# Mutations in an antibody Fv modelled against HPr

A leucine near the start of a short helix marks this site on the phosphocarrier protein HPr from Planctomycetota. Other aliphatic residues surround it, with a serine just ahead of the helix and a partly acidic strand alongside. All structures and effects described here are computed, and none is measured.

Target: MAENSLTRVVTVNNSQGLHARPAHALVNLTSQYDCDIEIIRDGEAVDGKSILAILTLGAEQGIQLTLRATGRDADDALEALEEQFAKGFGENGDEAQEQESQTSG

Starting Fv: VH: EVQLVESGGGLVQPGGSLRLSCAASGFTISSDVIHWVRQAPGKGLEWVASIFPGYGMTYYADSVKGRFTISADTSKNTAYLQMNSLRAEDTAVYYCARRYHNRRTNDSVYYWGQGTLVTVSS VL: DIQMTQSPSSLSASVGDRVTITCRASQSNSRYLAWYQQKPGKAPKLLIYSDSNLASGVPSRFSGSRSGTDFTLTISSLQPEDFATYYCQQGDEYNEFILTFGQGTKVEIK

Predicted complex (target, then binder):
């Protein structure tokens, strides 16, 4: 049984940070995996399967977080999370919002 | 010292409305989660609604969606449960409750009010 | 949605008996389970949080454990003040702010 932890560094791309909407999306994803998931900011680890814990990180746009996963699904979970952080959990992936920002700039 | 005090219960006819209040002290409700949990006479505990005022998050049991509205007035440190279109099956003692203030126990409830009785009867 | 099924729904026991109450989640999940005691006319009282941790002021005769989807509350030696109704509770699998209670277990004096 591979009980070693795996880690990934991600960046918060959401313009308003990890507020309620991306926090719900994050937990909806992490809860599907059979592994322990922690999110680490400035050395402090919180439960990656808790909406409250994620909201209380205070992670604004541009902040780097370390994801740590341990257990059966750890690698799959980190891969999925890395993809979702890059997309801002679908929030900053809104083509209309990005297009409006570029054209008004 | 954390305290929760419910008020606003009473007798009301079916189809009527009632607003319950949960006055909080010893903590700031804007930074916490408040639950309403009810218990019909002789029955078990049933979750009704939750609010996290600081993030504008509200959640409702299916049995009350569309009829009940949970809200908070952070300037008064008070949560509310507006109950409309009341039915006989809404008869219960209503408790407001606060989660255990610990990042590792987000879904446990430690602080309970005394409860306020709502009776819906013709 | 997680459903919690408690068993038994009621039991009769004598002072000094070992009492075991079981709560089963309808599916595997990562949520912690809490146990509450309620006496007639009173608000529920938290006994166990995070599956097995005693809440403040709770006697050590109470214990909780988890095995898969099965959660157990044990009272090692029943006392007169322990005759009450007991409830288990979890947050929903995807949202810890949505609470689910078991239907309760009434522990009565034999």
């Amino acid at each position: 049984m591979a009980e070693n932890s795996l880690t990934r560094v991600v960046t918060v791309n959401n313009s308003q940070g990890l507020h309620a909407r991306p926090a719900h999306a994050l937990v909806n994803l992490t809860s599907q995996y059979d592994c322990d998931i922690e999110i680490i900011r400035d050395g402090e680890a919180v439960d990656g399967k808790s909406i409250l814990a994620i909201l209380t990180l205070g992670a604004e746009q541009g902040i780097q977080l370390t994801l740590r996963a341990t257990g059966r699904d750890a690698d799959d979970a980190l891969e999925a999370l890395e993809e979702q952080f890059a997309k801002g959990f679908g929030e900053n992936g809104d083509e209309a919002q990005e297009q409006e920002s570029q054209t008004s700039g | 010292e954390v305290q929760l005090v419910e008020s606003g219960g009473g007798l009301v006819q079916p189809g009527g409305s009632l607003r319950l209040s949960c006055a909080a002290s010893g903590f700031t409700i804007s930074s916490d989660v408040i639950h309403w949990v009810r218990q019909a006479p002789g029955k078990g505990l049933e979750w009704v609604a939750s609010i996290f005022p600081g993030y504008g998050m509200t959640y409702y049991a299916d049995s009350v969606k569309g009829r009940f509205t949970i809200s908070a007035d952070t300037s008064k440190n008070t949560a509310y449960l507006q109950m409309n279109s009341l039915r006989a099956e809404d008869t219960a003692v209503y408790y407001c409750a606060r989660r255990y203030h610990n990042r590792r126990t987000n879904d446990s409830v430690y602080y309970w009010g005394q409860g306020t009785l709502v009776t819906v009867s013709s | 949605d997680i459903q919690m099924t408690q068993s038994p729904s009621s039991l009769s026991a004598s002072v000094g008996d070992r009492v075991t109450i079981t709560c089963r989640a309808s599916q595997s999940n990562s949520r912690y389970l809490a146990w509450y005691q309620q006496k007639p006319g009173k608000a529920p009282k938290l006994l166990i949080y995070s599956d097995s941790n005693l809440a403040s002021g709770v006697p050590s005769r109470f214990s909780g454990s988890r095995s898969g989807t099965d959660f157990t509350l044990t009272i090692s030696s029943l006392q007169p003040e322990d005759f009450a109704t007991y409830y288990c509770q979890q947050g929903d699998e995807y949202n810890e702010f949505i609470l689910t209670f078991g239907q309760g277990t009434k522990v009565e004096i034999k």

Numbering is sequential along each chain. Binder residues carry the prefix VH or VL, and unprefixed residues belong to HPr. Each trial is compared with the reference, the best design up to that point, initially the starting Fv.

## Trial 1: VL Y94K/E96D

This CDR-L3 pair scores below the reference. VL Y94 rests against N28 and S31 on a target helix, which lysine only grazes. Aspartate at VL 96 keeps the glutamate's hydrogen bonds to S50 and the backbone of I51 and L52, so losing the aromatic ring is the likelier cost.

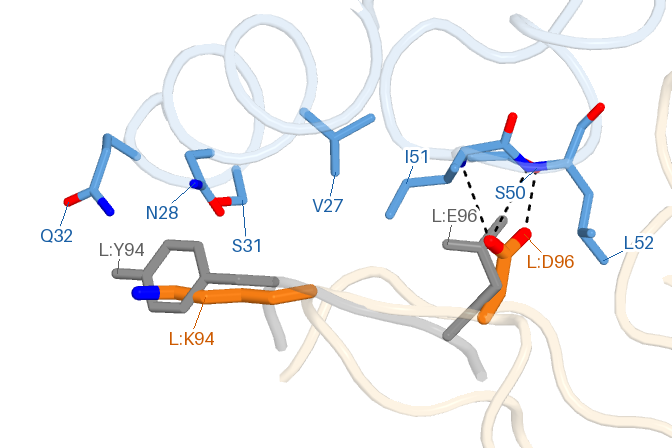
VL Y94K/E96D near N28, S31, S50, I51 and L52, with old side chains in gray, new ones in orange and target residues in blue. Here and below, any dashes link polar atoms that lie close in one sampled model; the text goes by what most predictions agree on, which may be fewer bonds.

## Trial 2: VH V109F, VL R31K

The predicted effect is strongly negative. VH V109 in CDR-H3 has no persistent target contact, while VL R31 in CDR-L1 hydrogen-bonds to the K49 backbone. The variant cannot be placed reliably. The added bulk or lysine's shorter reach could be responsible.

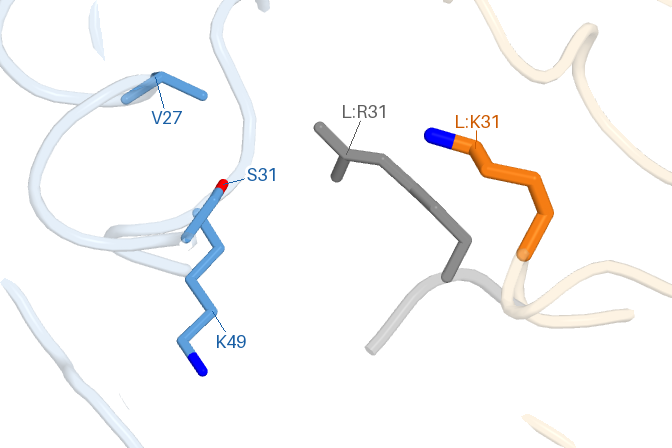
VL R31K with V27, S31 and K49.

## Trial 3: VH Y55T/R99Y

The calculation heavily disfavors this pair. VH Y55 in CDR-H2 covers L55 and hydrogen-bonds to its backbone, and VH R99 in CDR-H3 lies against L52. Threonine may fall short, or a rigid ring may fit poorly beside L52, but the resulting pose is too uncertain to tell.

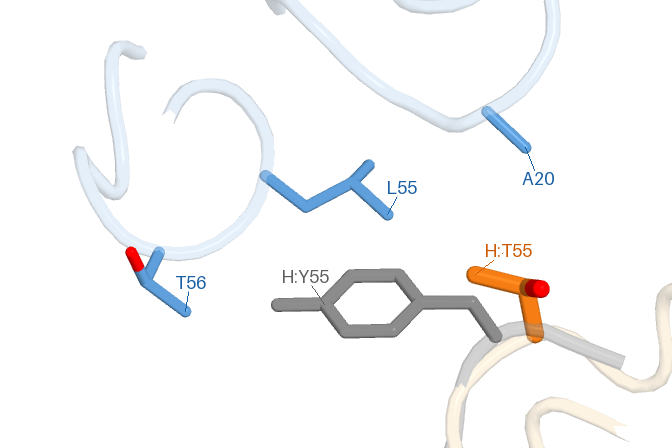
VH Y55T, laid onto the reference pose, with A20, L55 and T56.

## Trial 4: VL S30E/N95D

These mutations score far below the reference, with no dependable pose. VL S30 in CDR-L1 hydrogen-bonds to K49, and VL N95 in CDR-L3 touches I51. Glutamate could in principle pair with the lysine, but a charge against hydrophobic I51 is plausibly costly.

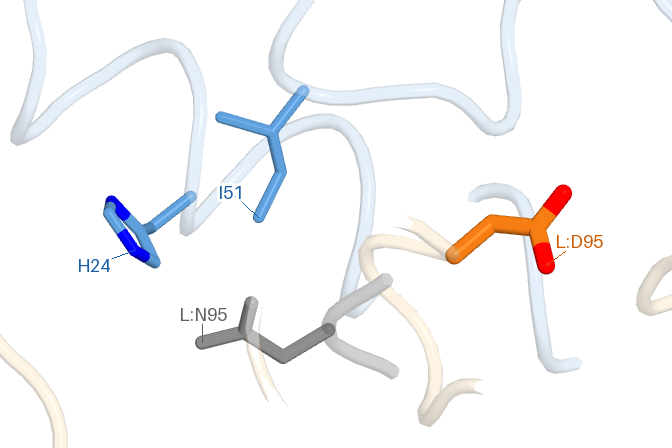
VL N95D, laid onto the reference pose, with H24 and I51.

## Trial 5: VH Y55F/Y59H

Replacing these CDR-H2 tyrosines is predicted to be highly deleterious. In the reference, VH Y55 hydrogen-bonds to the L55 backbone and VH Y59 to H24. Both replacements remain aromatic, yet the binding mode becomes uncertain, suggesting that at least one hydroxyl matters.

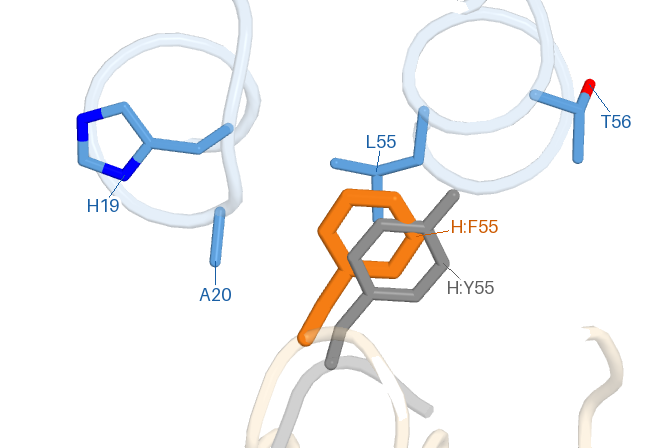
VH Y55F with H19, A20, L55 and T56.

## Trial 6: VH M57F/Y59Q

The predicted effect is large and negative. VH M57 in CDR-H2 fits among A20, H24 and L55, where a stiff phenyl ring may not, and glutamine removes the VH Y59 ring from H24. No trustworthy complex emerges to distinguish these explanations.

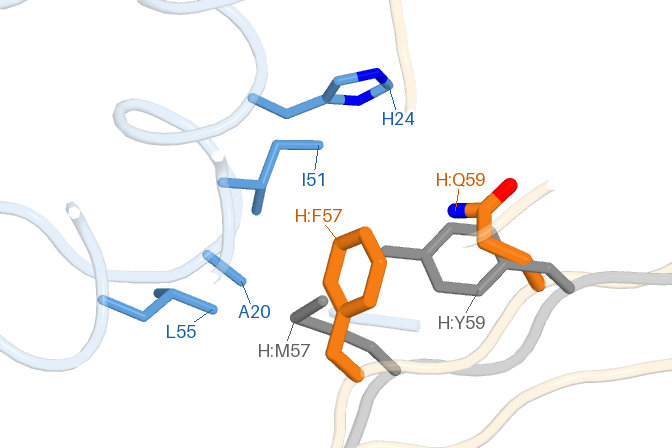
VH M57F/Y59Q with A20, H24, I51 and L55.

## Trial 7: VH R99Q, VL E93P

This variant scores above the reference and replaces it. Glutamine at VH 99 only brushes L52, against which VH H101 now settles. Proline in CDR-L3 preserves the backbone hydrogen bond from VL 93 to S31. VL N29 gains a bond to the S31 backbone, while VL S30 loses its bond to K49 and VL N95 its contact with I51. Removing a charge beside L52 or stiffening the loop may explain the gain.

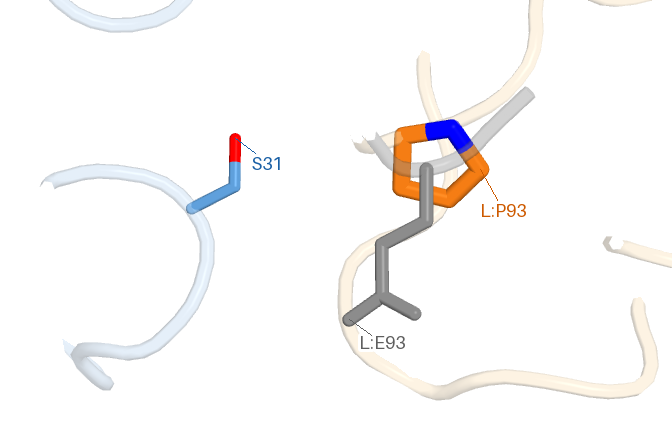
VL E93P with S31.

## Trial 8: VL N29V/F97Y

The pair is strongly disfavored by the calculation, and its placement is unreliable. Valine cannot make the side-chain hydrogen bond from VL N29, in CDR-L1, to the S31 backbone. VL F97 in CDR-L3 sits on I51 and L52, where an added hydroxyl could be left without a partner.

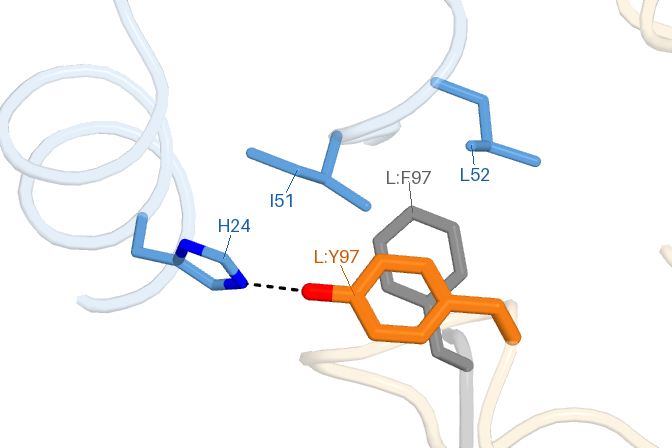
VL F97Y with H24, I51 and L52.

## Trial 9: VH V33I, VL E96R

This combination falls far below the reference and has no well-defined pose. VH V33 in CDR-H1 lies at the edge of L52, perhaps with little spare room. VL E96 accepts hydrogen bonds from S50 and the backbone of I51 and L52. Such a helix start suits a carboxylate, a role arginine cannot fill.

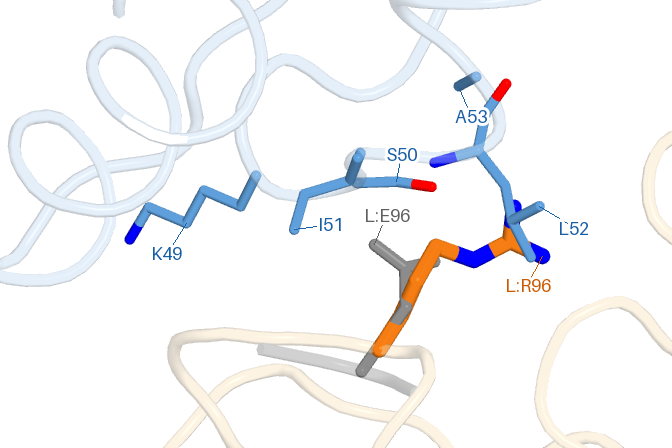
VL E96R, laid onto the reference pose, with K49, S50, I51 and L52.

## Trial 10: VH V33Y, VL E96D

These mutations are predicted to be severely deleterious, leaving the docking unresolved. Aspartate retained the hydrogen bonds at the helix start in trial 1, so crowding by the much larger tyrosine beside L52 is the more plausible cause.

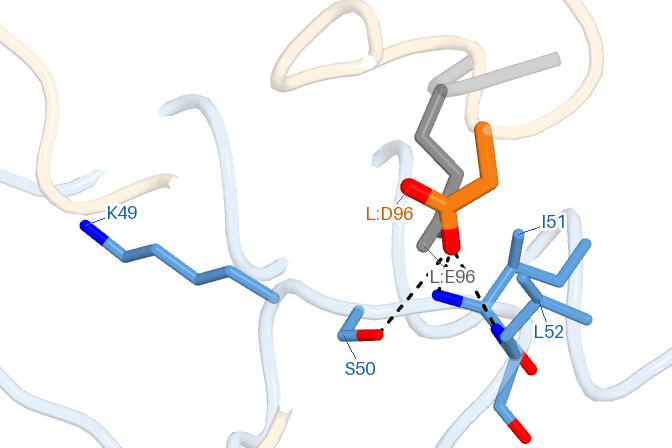
VL E96D with K49, S50, I51 and L52.

## Trial 11: VH S108Q, VL E96D

The predicted effect is positive, and both mutations enter the reference. VH S108 in CDR-H3 has no lasting target contact, whereas the longer glutamine hydrogen-bonds to S50. VL D96 keeps the bonds to S50 and the helix backbone, with less nonpolar contact. VH V33 and VH Q99 close onto L52 and VH Y55 reaches H19, although VL N29 releases S31. The new bond to S50 may contribute, but neither mutation is tested alone.

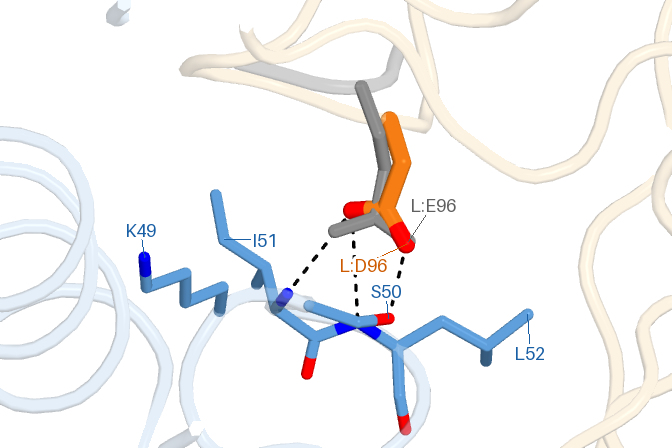
VL E96D with K49, S50, I51 and L52.

## Trial 12: VH R103K, VL R31Q

The calculation disfavors this pair. VH R103 in CDR-H3 forms a salt bridge with E44, contacts V46 and hydrogen-bonds to the T56 backbone, while lysine only skims the area. Glutamine at VL 31 trades a salt bridge with D47 for a bond to the K49 backbone, and VL Y32 loses its bond to D47. Looser pairing with the acidic strand probably accounts for the decline.

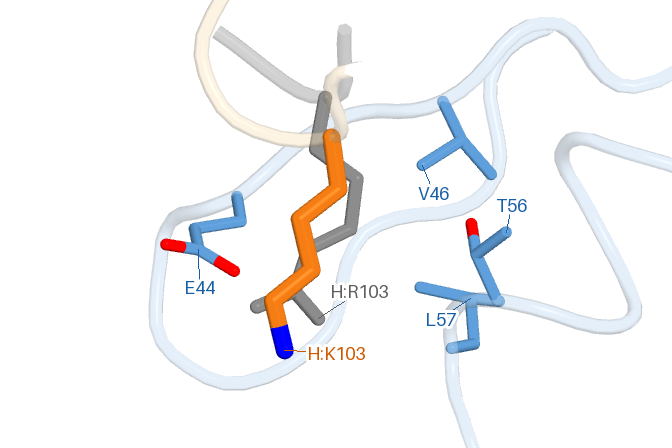
VH R103K with E44, V46, T56 and L57.

## Trial 13: VH F52I, VL Y94V

The variant scores below the reference. VH F52 in CDR-H2 spans L52 and L55, but isoleucine makes only marginal contact with L55. Valine likewise loses the close fit of VL Y94 against N28 and S31. Neighboring VH M57 and VH Y59 lose packing too, suggesting that the smaller, branched side chains underfill the interface.

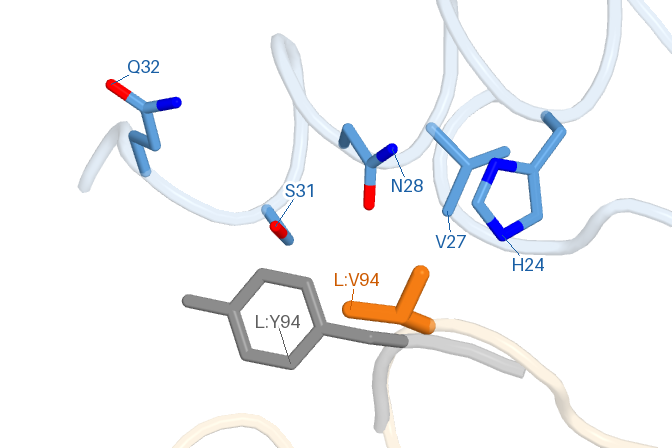
VL Y94V with H24, V27, N28, S31 and Q32.

## Trial 14: VH N102S, VL F97L

This pair is predicted to be beneficial and becomes the reference. Neither residue at VH 102 in CDR-H3 contacts the target steadily, and leucine at VL 97 covers I51 and L52 as phenylalanine does. VH H101, VH R103 and VH N106 gain packing with V46, E44 and A45, respectively. VL R31 and VL Y32 lose their polar bonds to D47, and VH R103 its bond to T56. A better-seated CDR-H3 may outweigh these losses, though the contacts do not settle the cause.

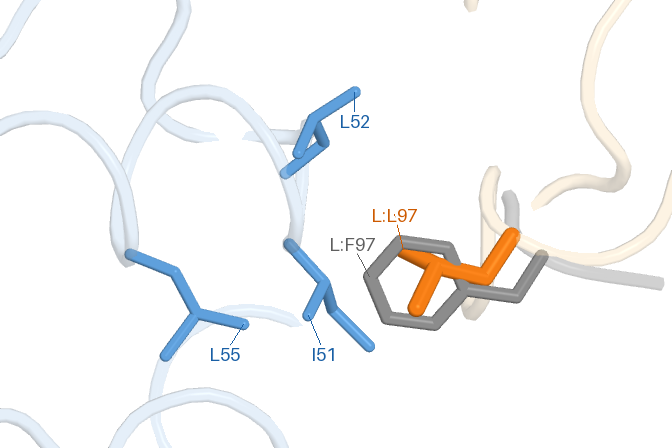
VL F97L with I51, L52 and L55.

## Trial 15: VH F52W/Q99W

The double tryptophan variant scores far below the reference. Both rings keep their predecessors' contacts, VH W52 with L52 and L55, and VH W99 with L52. However, VH V33 loses L52, VH H101 loses V46, and VH R103 loses a bond to the L57 backbone, despite some gains along the strand. The added bulk seems to displace its neighbors.

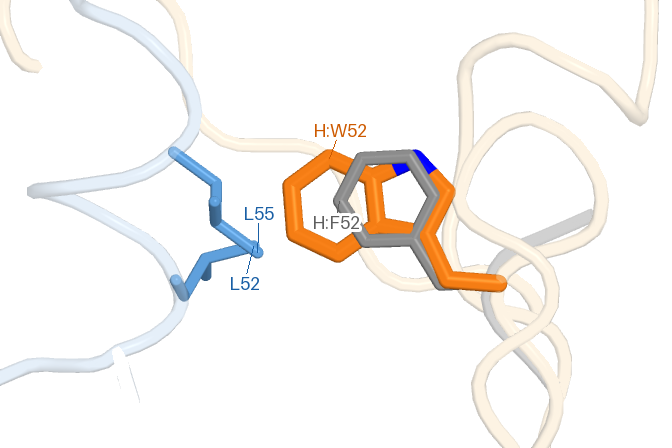
VH F52W with L52 and L55.

## Final design

The best design comes from trial 14 and carries VH R99Q/N102S/S108Q and VL E93P/E96D/F97L. It scores far above the starting Fv, and its interface is predicted with confidence.

Final Fv: VH: EVQLVESGGGLVQPGGSLRLSCAASGFTISSDVIHWVRQAPGKGLEWVASIFPGYGMTYYADSVKGRFTISADTSKNTAYLQMNSLRAEDTAVYYCARQYHSRRTNDQVYYWGQGTLVTVSS VL: DIQMTQSPSSLSASVGDRVTITCRASQSNSRYLAWYQQKPGKAPKLLIYSDSNLASGVPSRFSGSRSGTDFTLTISSLQPEDFATYYCQQGDPYNDLILTFGQGTKVEIK

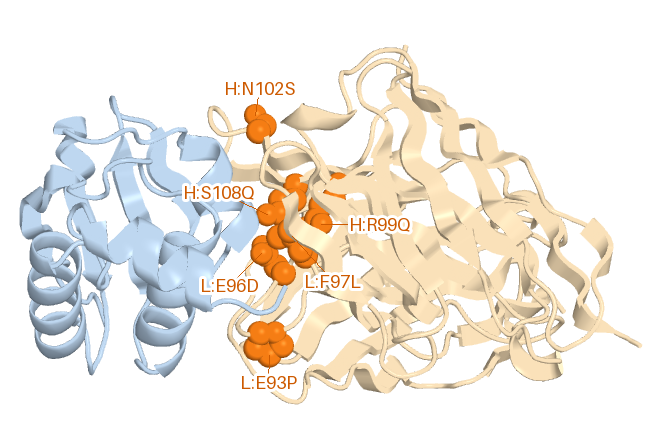
The final complex, with HPr in pale blue, the Fv in pale orange and side chains that differ from the start as orange spheres.

## What the predictions favor at this site

Because mutations come in pairs, single-position preferences are inferences. The hydrophobic center, I51, L52 and L55, favors close-fitting, uncharged partners: VH V33, VH F52, VH M57, VH Q99, VH H101 and VL L97. The helix start favors a carboxylate at VL 96, with VH Q108 also bonding to S50.

At the rim, the predictions favor tyrosines at VH 55 for L55, VH 59 for H24 and VL 94 for N28 and S31. Arginines suit the acidic strand, with VH R103 meeting E44 and VL R31 meeting E38 in the final model.

They argue against larger rings around L52, an acid at VL 95 or hydroxyl at VL 97 beside I51, a positive charge at VL 96, and replacing the rim tyrosines or arginines.